# Designing a helical minibinder for an HK97 gp10 family phage protein

This site asks a binder to satisfy very different chemistries at once: a cluster of arginines, loops with exposed backbone and polar side chains, and a small hydrophobic patch. The target is an HK97 gp10 family phage protein from Actinomycetota, possibly a single domain of it. All structures and binding changes here come from computation, with none measured in the lab.

Target sequence: MDARDDRLEMADALARQRQAESRAASALIQAFVSDAVAAGLAPETLTARTYDGRSRVRTSVTGWYLKRDRSVGVGTDGSFYVLSTPGGLRERLRGAHLSPADPPLELGRGARDGESLPLDEALRKRLAGGDSWG

Starting binder, 93 residues: DEEEDEDEDESLSDQMEELRSMLAIYLNALKQFQALMKQFARIIKKAIKSGASPKTIKKLRRNRRRYQKRFKEQMKDMREDIMEEMEEMRENQ

Structure prediction before any mutation:
Amino acid sequence: MDARDDRLEMADALARQRQAESRAASALIQAFVSDAVAAGLAPETLTARTYDGRSRVRTSVTGWYLKRDRSVGVGTDGSFYVLSTPGGLRERLRGAHLSPADPPLELGRGARDGESLPLDEALRKRLAGGDSWG
Amino acid sequence: DEEEDEDEDESLSDQMEELRSMLAIYLNALKQFQALMKQFARIIKKAIKSGASPKTIKKLRRNRRRYQKRFKEQMKDMREDIMEEMEEMRENQ
Repeated sequence: MDARDDRLEMADALARQRQAESRAASALIQAFVSDAVAAGLAPETLTARTYDGRSRVRTSVTGWYLKRDRSVGVGTDGSFYVLSTPGGLRERLRGAHLSPADPPLELGRGARDGESLPLDEALRKRLAGGDSWG
Repeated sequence: DEEEDEDEDESLSDQMEELRSMLAIYLNALKQFQALMKQFARIIKKAIKSGASPKTIKKLRRNRRRYQKRFKEQMKDMREDIMEEMEEMRENQ
């Protein structure tokens, strides 16, 4: 078997694994959104941190933060967001547009502080914390 | 005068990108609101079917109305900003 063909098969397997992870994470998020609305957990306008780290700007996303550092969140449509944006003057005045990201099953993987949190645990804690999770 | 025309063309291109960004923000906010309304509809229907108390159902409907009012005001402000940007572009042509 050609070594090039083996590399292509391995890349395909990795892609399928990533897609399966994202699909599983999305299902967890959709269940959370349904539970949060049923519990009366008010969604809020999410903010994103500018790349220079000096400020946060409003986004068009309505939903919930999943980490206390407000680095990630989910929208009421079940989409997942990394809450970061370049942060121009107009974005500070009029808000930033964010595109959804593929959700991972573990939040903060590879973060500088080394702290990671399974998605299902983050969602459970967010739901349990209610309005005081903050 | 030709420098002024080139400055206006560059300004118009910047205004088009700003308008595109404003429209993307508006449409995403609408999508998020529509998703929230669908969630309320499912949850209220389920609560009624399962015999939830009138107080529980009334609280869900009140929360829905509060979000609808807040969303209408937010979208009105965004539309006014978009229309103002479009008018400024026409005046600069």

The binder's first helix makes most of the starting contacts, running from the target's Arg90 and Arg94, past its Ser60 and Thr76 loops, to its Val33, Val37 and Ala38. Every swap is in the binder, and each mutant is compared with the parent sequence, meaning the best design up to that point.

## Ile25Ser and Gln32Asn

Given Ile25Ser and Gln32Asn, the mutant is expected to fall short of the parent sequence in binding. In the first helix, Ile25 rests against the target's Ser60, Gly95 and His97, while Gln32 hydrogen-bonds to its Thr76, Asp77 and Tyr81. The mutant cannot be placed reliably on the target. Lost nonpolar bulk or shorter polar reach could be responsible, and both swaps are dropped.

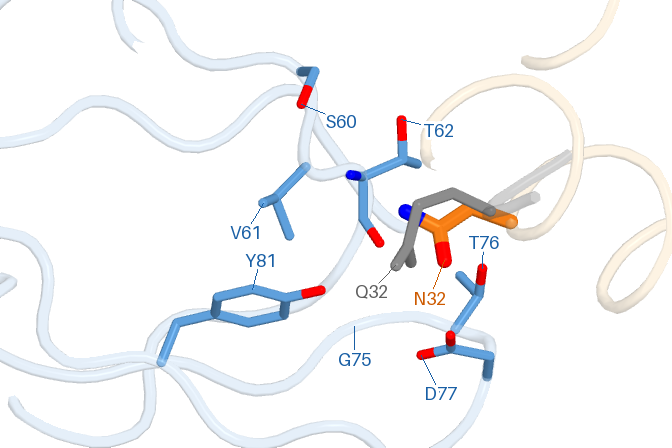
Gln32Asn near the target's Thr76, Asp77 and Tyr81, with the old side chain gray, the new one orange and target residues blue. Each close-up shows one of several predicted models, with close polar atoms joined by dashes; the discussion ignores those that don't recur across predictions.

## Tyr67Leu

After Tyr67Leu, the binder is predicted to bind about as before. This second-helix tyrosine covers the target's Ala42 and Pro43, whereas leucine reaches only Pro43. Binder Gln39 also loses contact with target Val37. A smaller hydrophobic group apparently suffices here, but without a gain, Tyr67 stays.

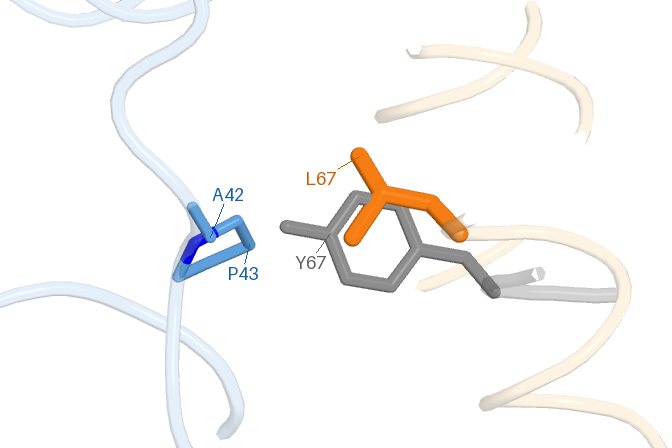
Tyr67Leu beside the target's Ala42 and Pro43.

## Ser21His and Lys31Arg

Together, Ser21His and Lys31Arg greatly strengthen the predicted interaction. Both lie in the first helix. Ser21 has no lasting target contact, but histidine lies against the target's Arg90, Glu91 and Arg94 and hydrogen-bonds to its Gly95 backbone. Lys31 only grazes target Asp77, whereas arginine forms a salt bridge with it. Binder Ile25 also gains contact with target Arg94.

Each larger side chain seems to span a gap to a suitable partner, though their contributions cannot be separated. Both enter the parent sequence.

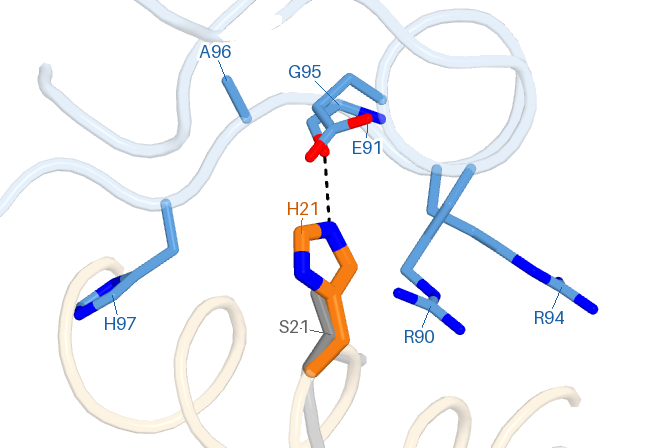
Ser21His with the target's Arg90, Glu91, Arg94 and Gly95.

## Tyr67Lys and Asp81Leu

With Tyr67Lys and Asp81Leu, the mutant is expected to bind far less well than the parent sequence. In the second helix, Tyr67 contacts target Pro43, and Asp81 lies just within reach of target Arg94. No dependable bound structure emerges. Placing a charge by the nonpolar proline could hurt, as could removing an acid near the arginine. Neither swap is kept.

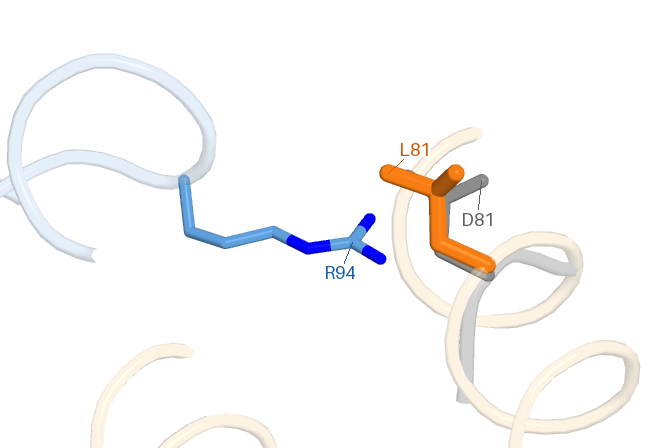
Asp81Leu near the target's Arg94, with the mutant overlaid on the earlier design's pose.

## Asn28Gln

After Asn28Gln, the binder is predicted to bind more tightly. Midway along the first helix, Asn28 hydrogen-bonds to target Ser60 and sits against Ser60 and His97. Glutamine preserves these contacts and adds a hydrogen bond to the backbone of target Leu98. The extra methylene probably lets the same amide group reach farther into the site. Gln28 is carried forward.

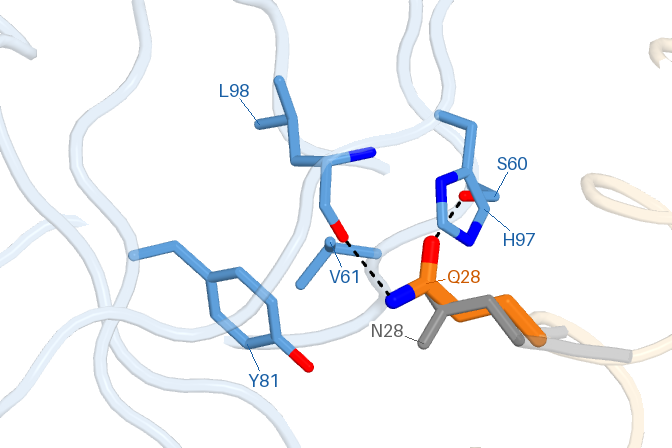
Asn28Gln among the target's Ser60, His97 and Leu98.

## Glu17Arg and Gln32Asn

The first-helix pair Glu17Arg and Gln32Asn weakens the predicted interaction. Glu17 brushes target Arg90, so arginine brings like charges close together. Gln32 has hydrogen bonds to the target's Thr62 backbone, Thr76, Asp77 and Tyr81. Asparagine keeps the bond from its own backbone to Thr76, but its side chain instead touches Thr62 and bonds to the Ser60 backbone. Binder Leu60 also loses contact with target Ala38.

Charge repulsion and the rearranged amide are both plausible causes. The parent sequence stands.

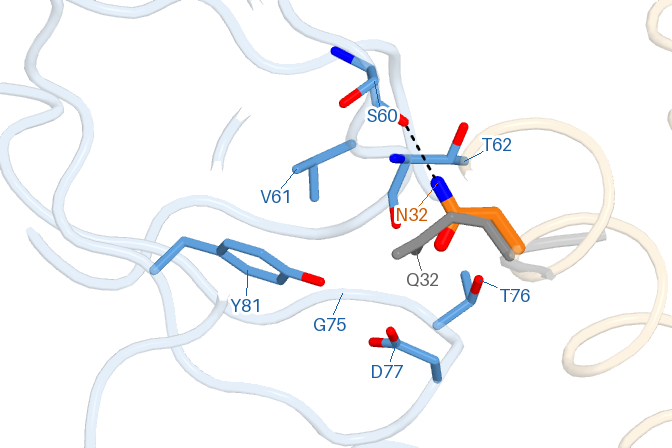
Gln32Asn with the target's Ser60, Thr62, Thr76, Asp77 and Tyr81.

## Glu17Gln and Gln28His

Given Glu17Gln and Gln28His, the mutant is expected to match the parent sequence in binding. Gln17 stays on the fringe of target Arg90. His28 retains the contacts with target Ser60 and His97 but exchanges the Leu98 backbone hydrogen bond for one to Tyr81, while binder Gln32 loses a bond to target Thr76. This looks like an even trade among polar partners, and neither swap is adopted.

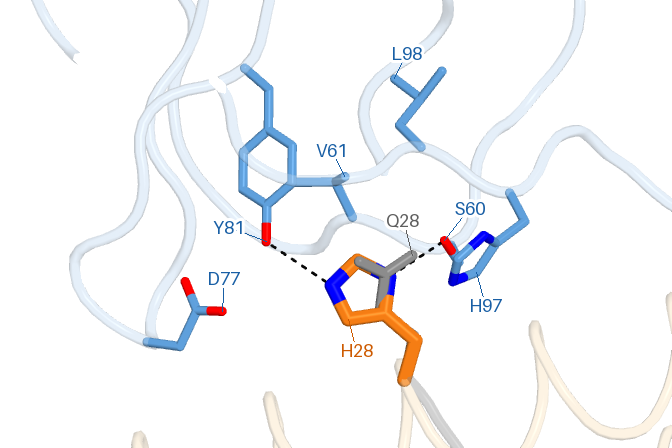
Gln28His with the target's Ser60, Tyr81, His97 and Leu98.

## Asp7Leu, Ile25Leu and Gln32Gly

After Asp7Leu, Ile25Leu and Gln32Gly, all in the first helix, the binder is expected to hold the target more tightly. Position 7 has no stable target contact either way. Leu25 keeps isoleucine's contacts with the target's Ser60, Arg94, Gly95 and His97, gives up Ala96, and gains a hydrogen bond from its own backbone to Ser60. Gly32 sheds all of glutamine's side-chain bonds, retaining only its backbone bond to target Thr76. Binder Gln28 lies less closely against target Ser60, but now touches Val61 and bonds to Tyr81.

Gln32's network is therefore dispensable in this setting. Removing its side chain may let the helix settle against the loops, where asparagine would still occupy space. No swap can be credited alone, and all three enter the parent sequence.

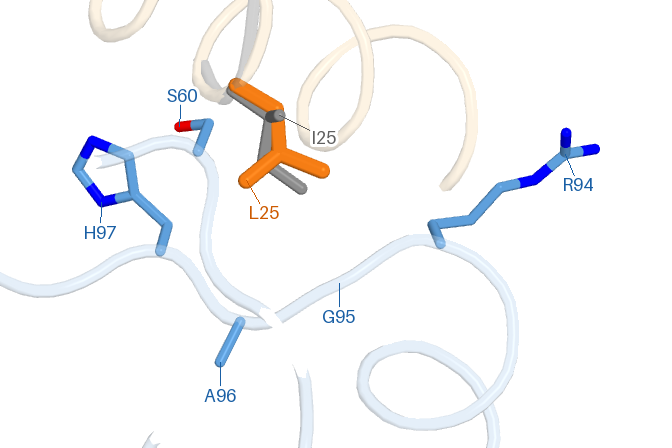
Ile25Leu against the target's Ser60, Arg94, Gly95, Ala96 and His97.

## Glu6Ile and Lys59Arg

Glu6Ile and Lys59Arg leave the predicted interaction about where it is. Position 6, near the binder's N-terminus, and position 59, in the second helix, make no sustained target contact before or after, which probably explains the indifference. Neither is retained.

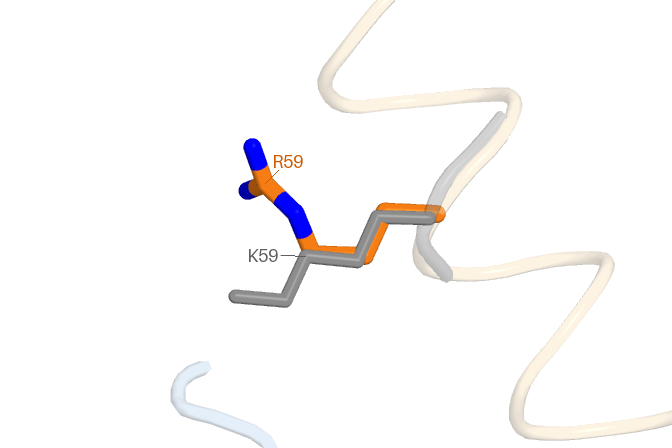
Lys59Arg, with no target residue near enough to draw.

## Glu18Lys, His21Phe and Asp81Gln

Given Glu18Lys, His21Phe and Asp81Gln, the mutant is expected to fall far short of the parent sequence in binding. Glu18 forms salt bridges with the target's Arg90 and Arg94, His21 lies against both and bonds to the Gly95 backbone, and Asp81 skirts Arg94. The mutant has no trustworthy binding pose.

Lysine would face like charges, phenylalanine cannot make histidine's hydrogen bond, and glutamine removes another negative charge. Any or all could account for the loss, and the set is discarded.

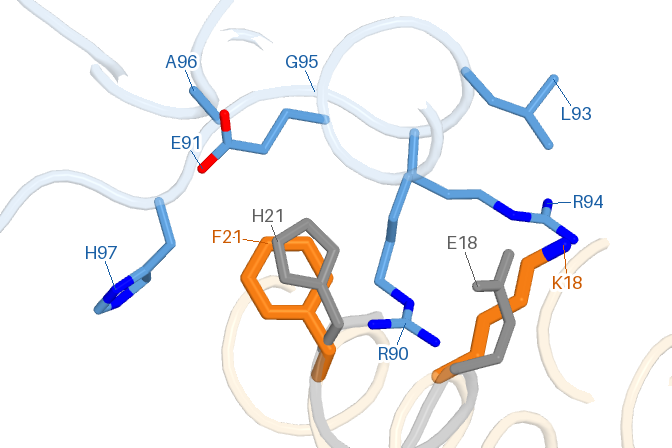
His21Phe and Glu18Lys near the target's Arg90, Arg94 and Gly95, with the mutant overlaid on the earlier design's pose.

## Ala41Ser

After Ala41Ser, the binder is expected to bind much as before. Neither residue engages the target from this first-helix position, so the added hydroxyl appears to have nothing to offer. Ala41 stays.

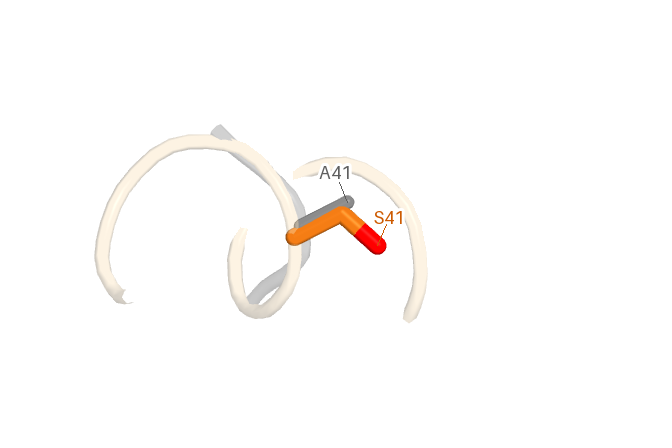
Ala41Ser, with no target residue within drawing range.

## Leu25Ile, Ile43Phe and Asp81Leu

Leu25Ile, Ile43Phe and Asp81Leu sharply weaken the predicted interaction. Restoring Ile25 recovers target Ala96 but loses the Arg94 contact and the backbone bond to Ser60, while binder Gln28 moves back against Ser60. Farther along the first helix, Ile43 fits against the target's Ser34, Val37 and Ala38, whereas phenylalanine meets only Ala38. Position 81 remains marginal to target Arg94.

The rigid ring may fit the patch poorly, and isoleucine may seat the helix less well. Asp81Leu also appears in an earlier large loss, but never alone, so the blame is unresolved. None is carried forward.

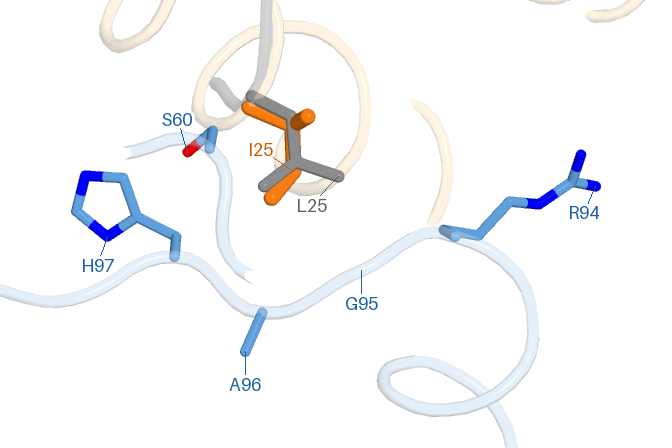
Leu25Ile with the target's Ser60, Arg94, Gly95, Ala96 and His97.

## Lys72Asp

With Lys72Asp, the mutant is expected to bind about as well as the parent sequence. Neither side chain holds a target contact from this part of the second helix, so the charge reversal seems too remote to matter. Lys72 remains.

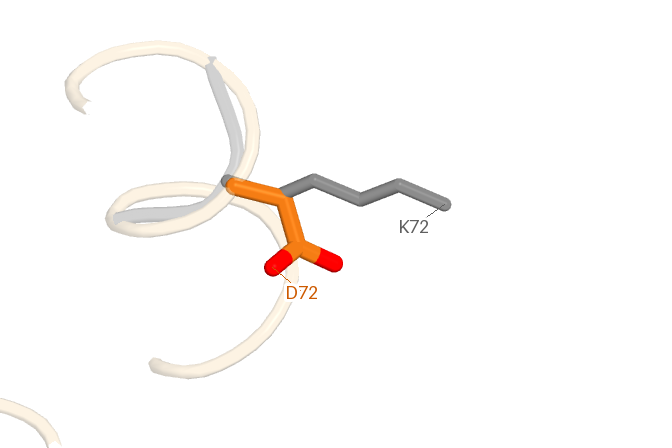
Lys72Asp, with no target residue close enough to show.

## Gln34Asn and Lys59Arg

After Gln34Asn and Lys59Arg, predicted binding is about the same. Position 34, in the first helix, stays out of the interface. Unlike lysine, Arg59 here hydrogen-bonds to the backbone of target Ala38. That bond is absent from the earlier Arg59 mutant, so it may be fleeting. Both swaps are left behind.

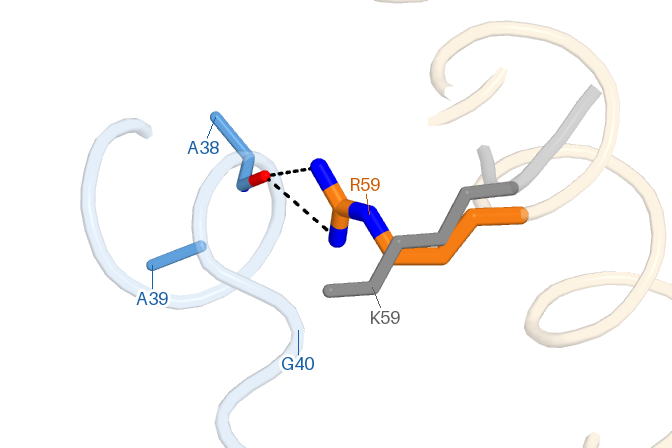
Lys59Arg near the target's Ala38, Ala39 and Gly40.

## Phe40Tyr

Phe40Tyr leaves the predicted interaction essentially as it is. Either ring rests on target Val37 from the first helix, and the hydroxyl finds no target partner. The shared ring presumably provides the useful contact, and Phe40 stays.

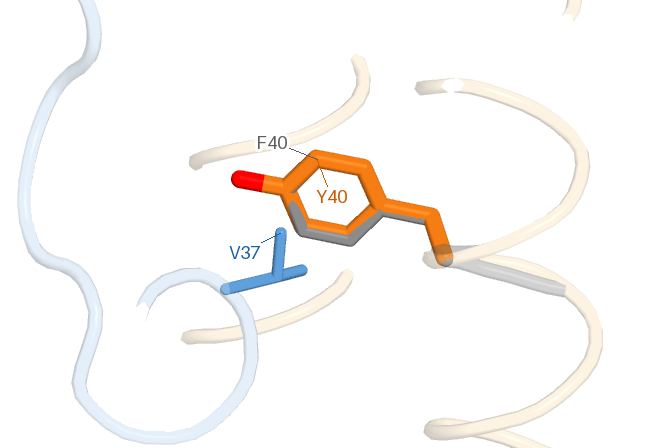
Phe40Tyr against the target's Val37.

## Ala29Leu, Arg70Gln and Asp81Ala

Given Ala29Leu, Arg70Gln and Asp81Ala, the mutant is expected to equal the parent sequence in binding. In the first helix, Ala29 grazes target Ser60, and leucine adds only a light touch on Thr62. In the second, Gln70 gives up arginine's faint contacts with target Pro43 and Thr62, while Ala81 remains at the edge of target Arg94. Binder Leu25 gains contact with target Ala96, and Gln28 with target Ser60.

Losing the acid at 81 is tolerated here, so its charge alone is unlikely to explain the earlier losses. These swaps are not kept.

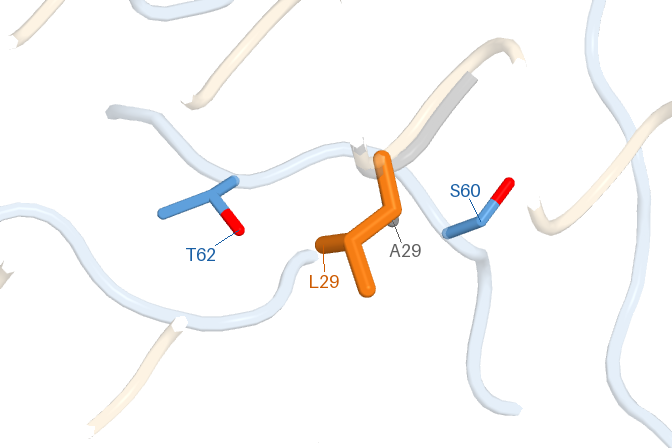
Ala29Leu near the target's Ser60 and Thr62.

## What this target wants from a binder

The best design carries Asp7Leu, Ser21His, Ile25Leu, Asn28Gln, Lys31Arg and Gln32Gly. It is predicted to bind far better than the starting binder, through a confidently modelled interface.

Final binder: DEEEDELEDESLSDQMEELRHMLALYLQALRGFQALMKQFARIIKKAIKSGASPKTIKKLRRNRRRYQKRFKEQMKDMREDIMEEMEEMRENQ

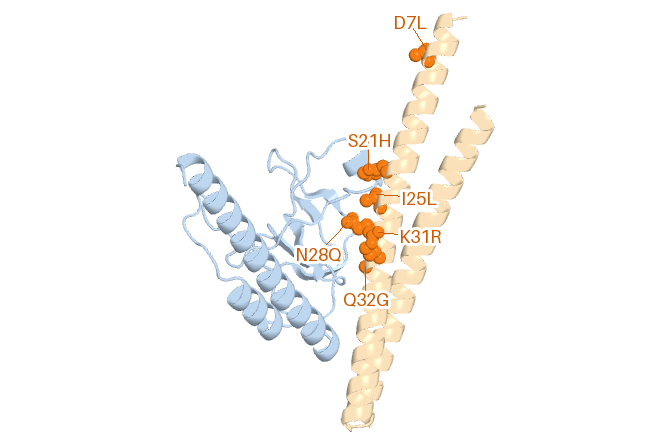
The final complex, with the target pale blue, the binder pale orange and side chains that differ from the start as orange spheres.

Around the target's Arg90 and Arg94, the predictions favor acids and close contact. Binder Glu18 forms salt bridges with both, Glu85 pairs with Arg94, and Met22 rests against it. His21 supplies a ring that can also bond to the target's Gly95 backbone. Positive charge at binder positions 17 and 18 looks best avoided, although neither swap is tested alone.

Along the loops, the predictions favor leucine at binder position 25, a polar side chain longer than asparagine at 28, and glycine at 32, whose backbone bonds to target Thr76. Both Asn32 mutants fare worse, each alongside another swap. Arg31 arrives with a large predicted gain, but its salt bridge to target Asp77 is not among the final contacts, leaving its value uncertain.

At the target's Val33, Ser34, Val37 and Ala38, the favored design combines nonpolar Phe40, Ile43 and Leu60 with contacts from Gln39 and an Arg42 hydrogen bond to Ser34. Tyrosine or leucine at binder position 67 suits target Pro43. Phe43, Lys67, Leu81 and Gln81 appear only in combinations with large predicted losses and deserve caution. Mutants changed only at peripheral positions bring no predicted gain, so the predictions favor refining the first helix between positions 21 and 32.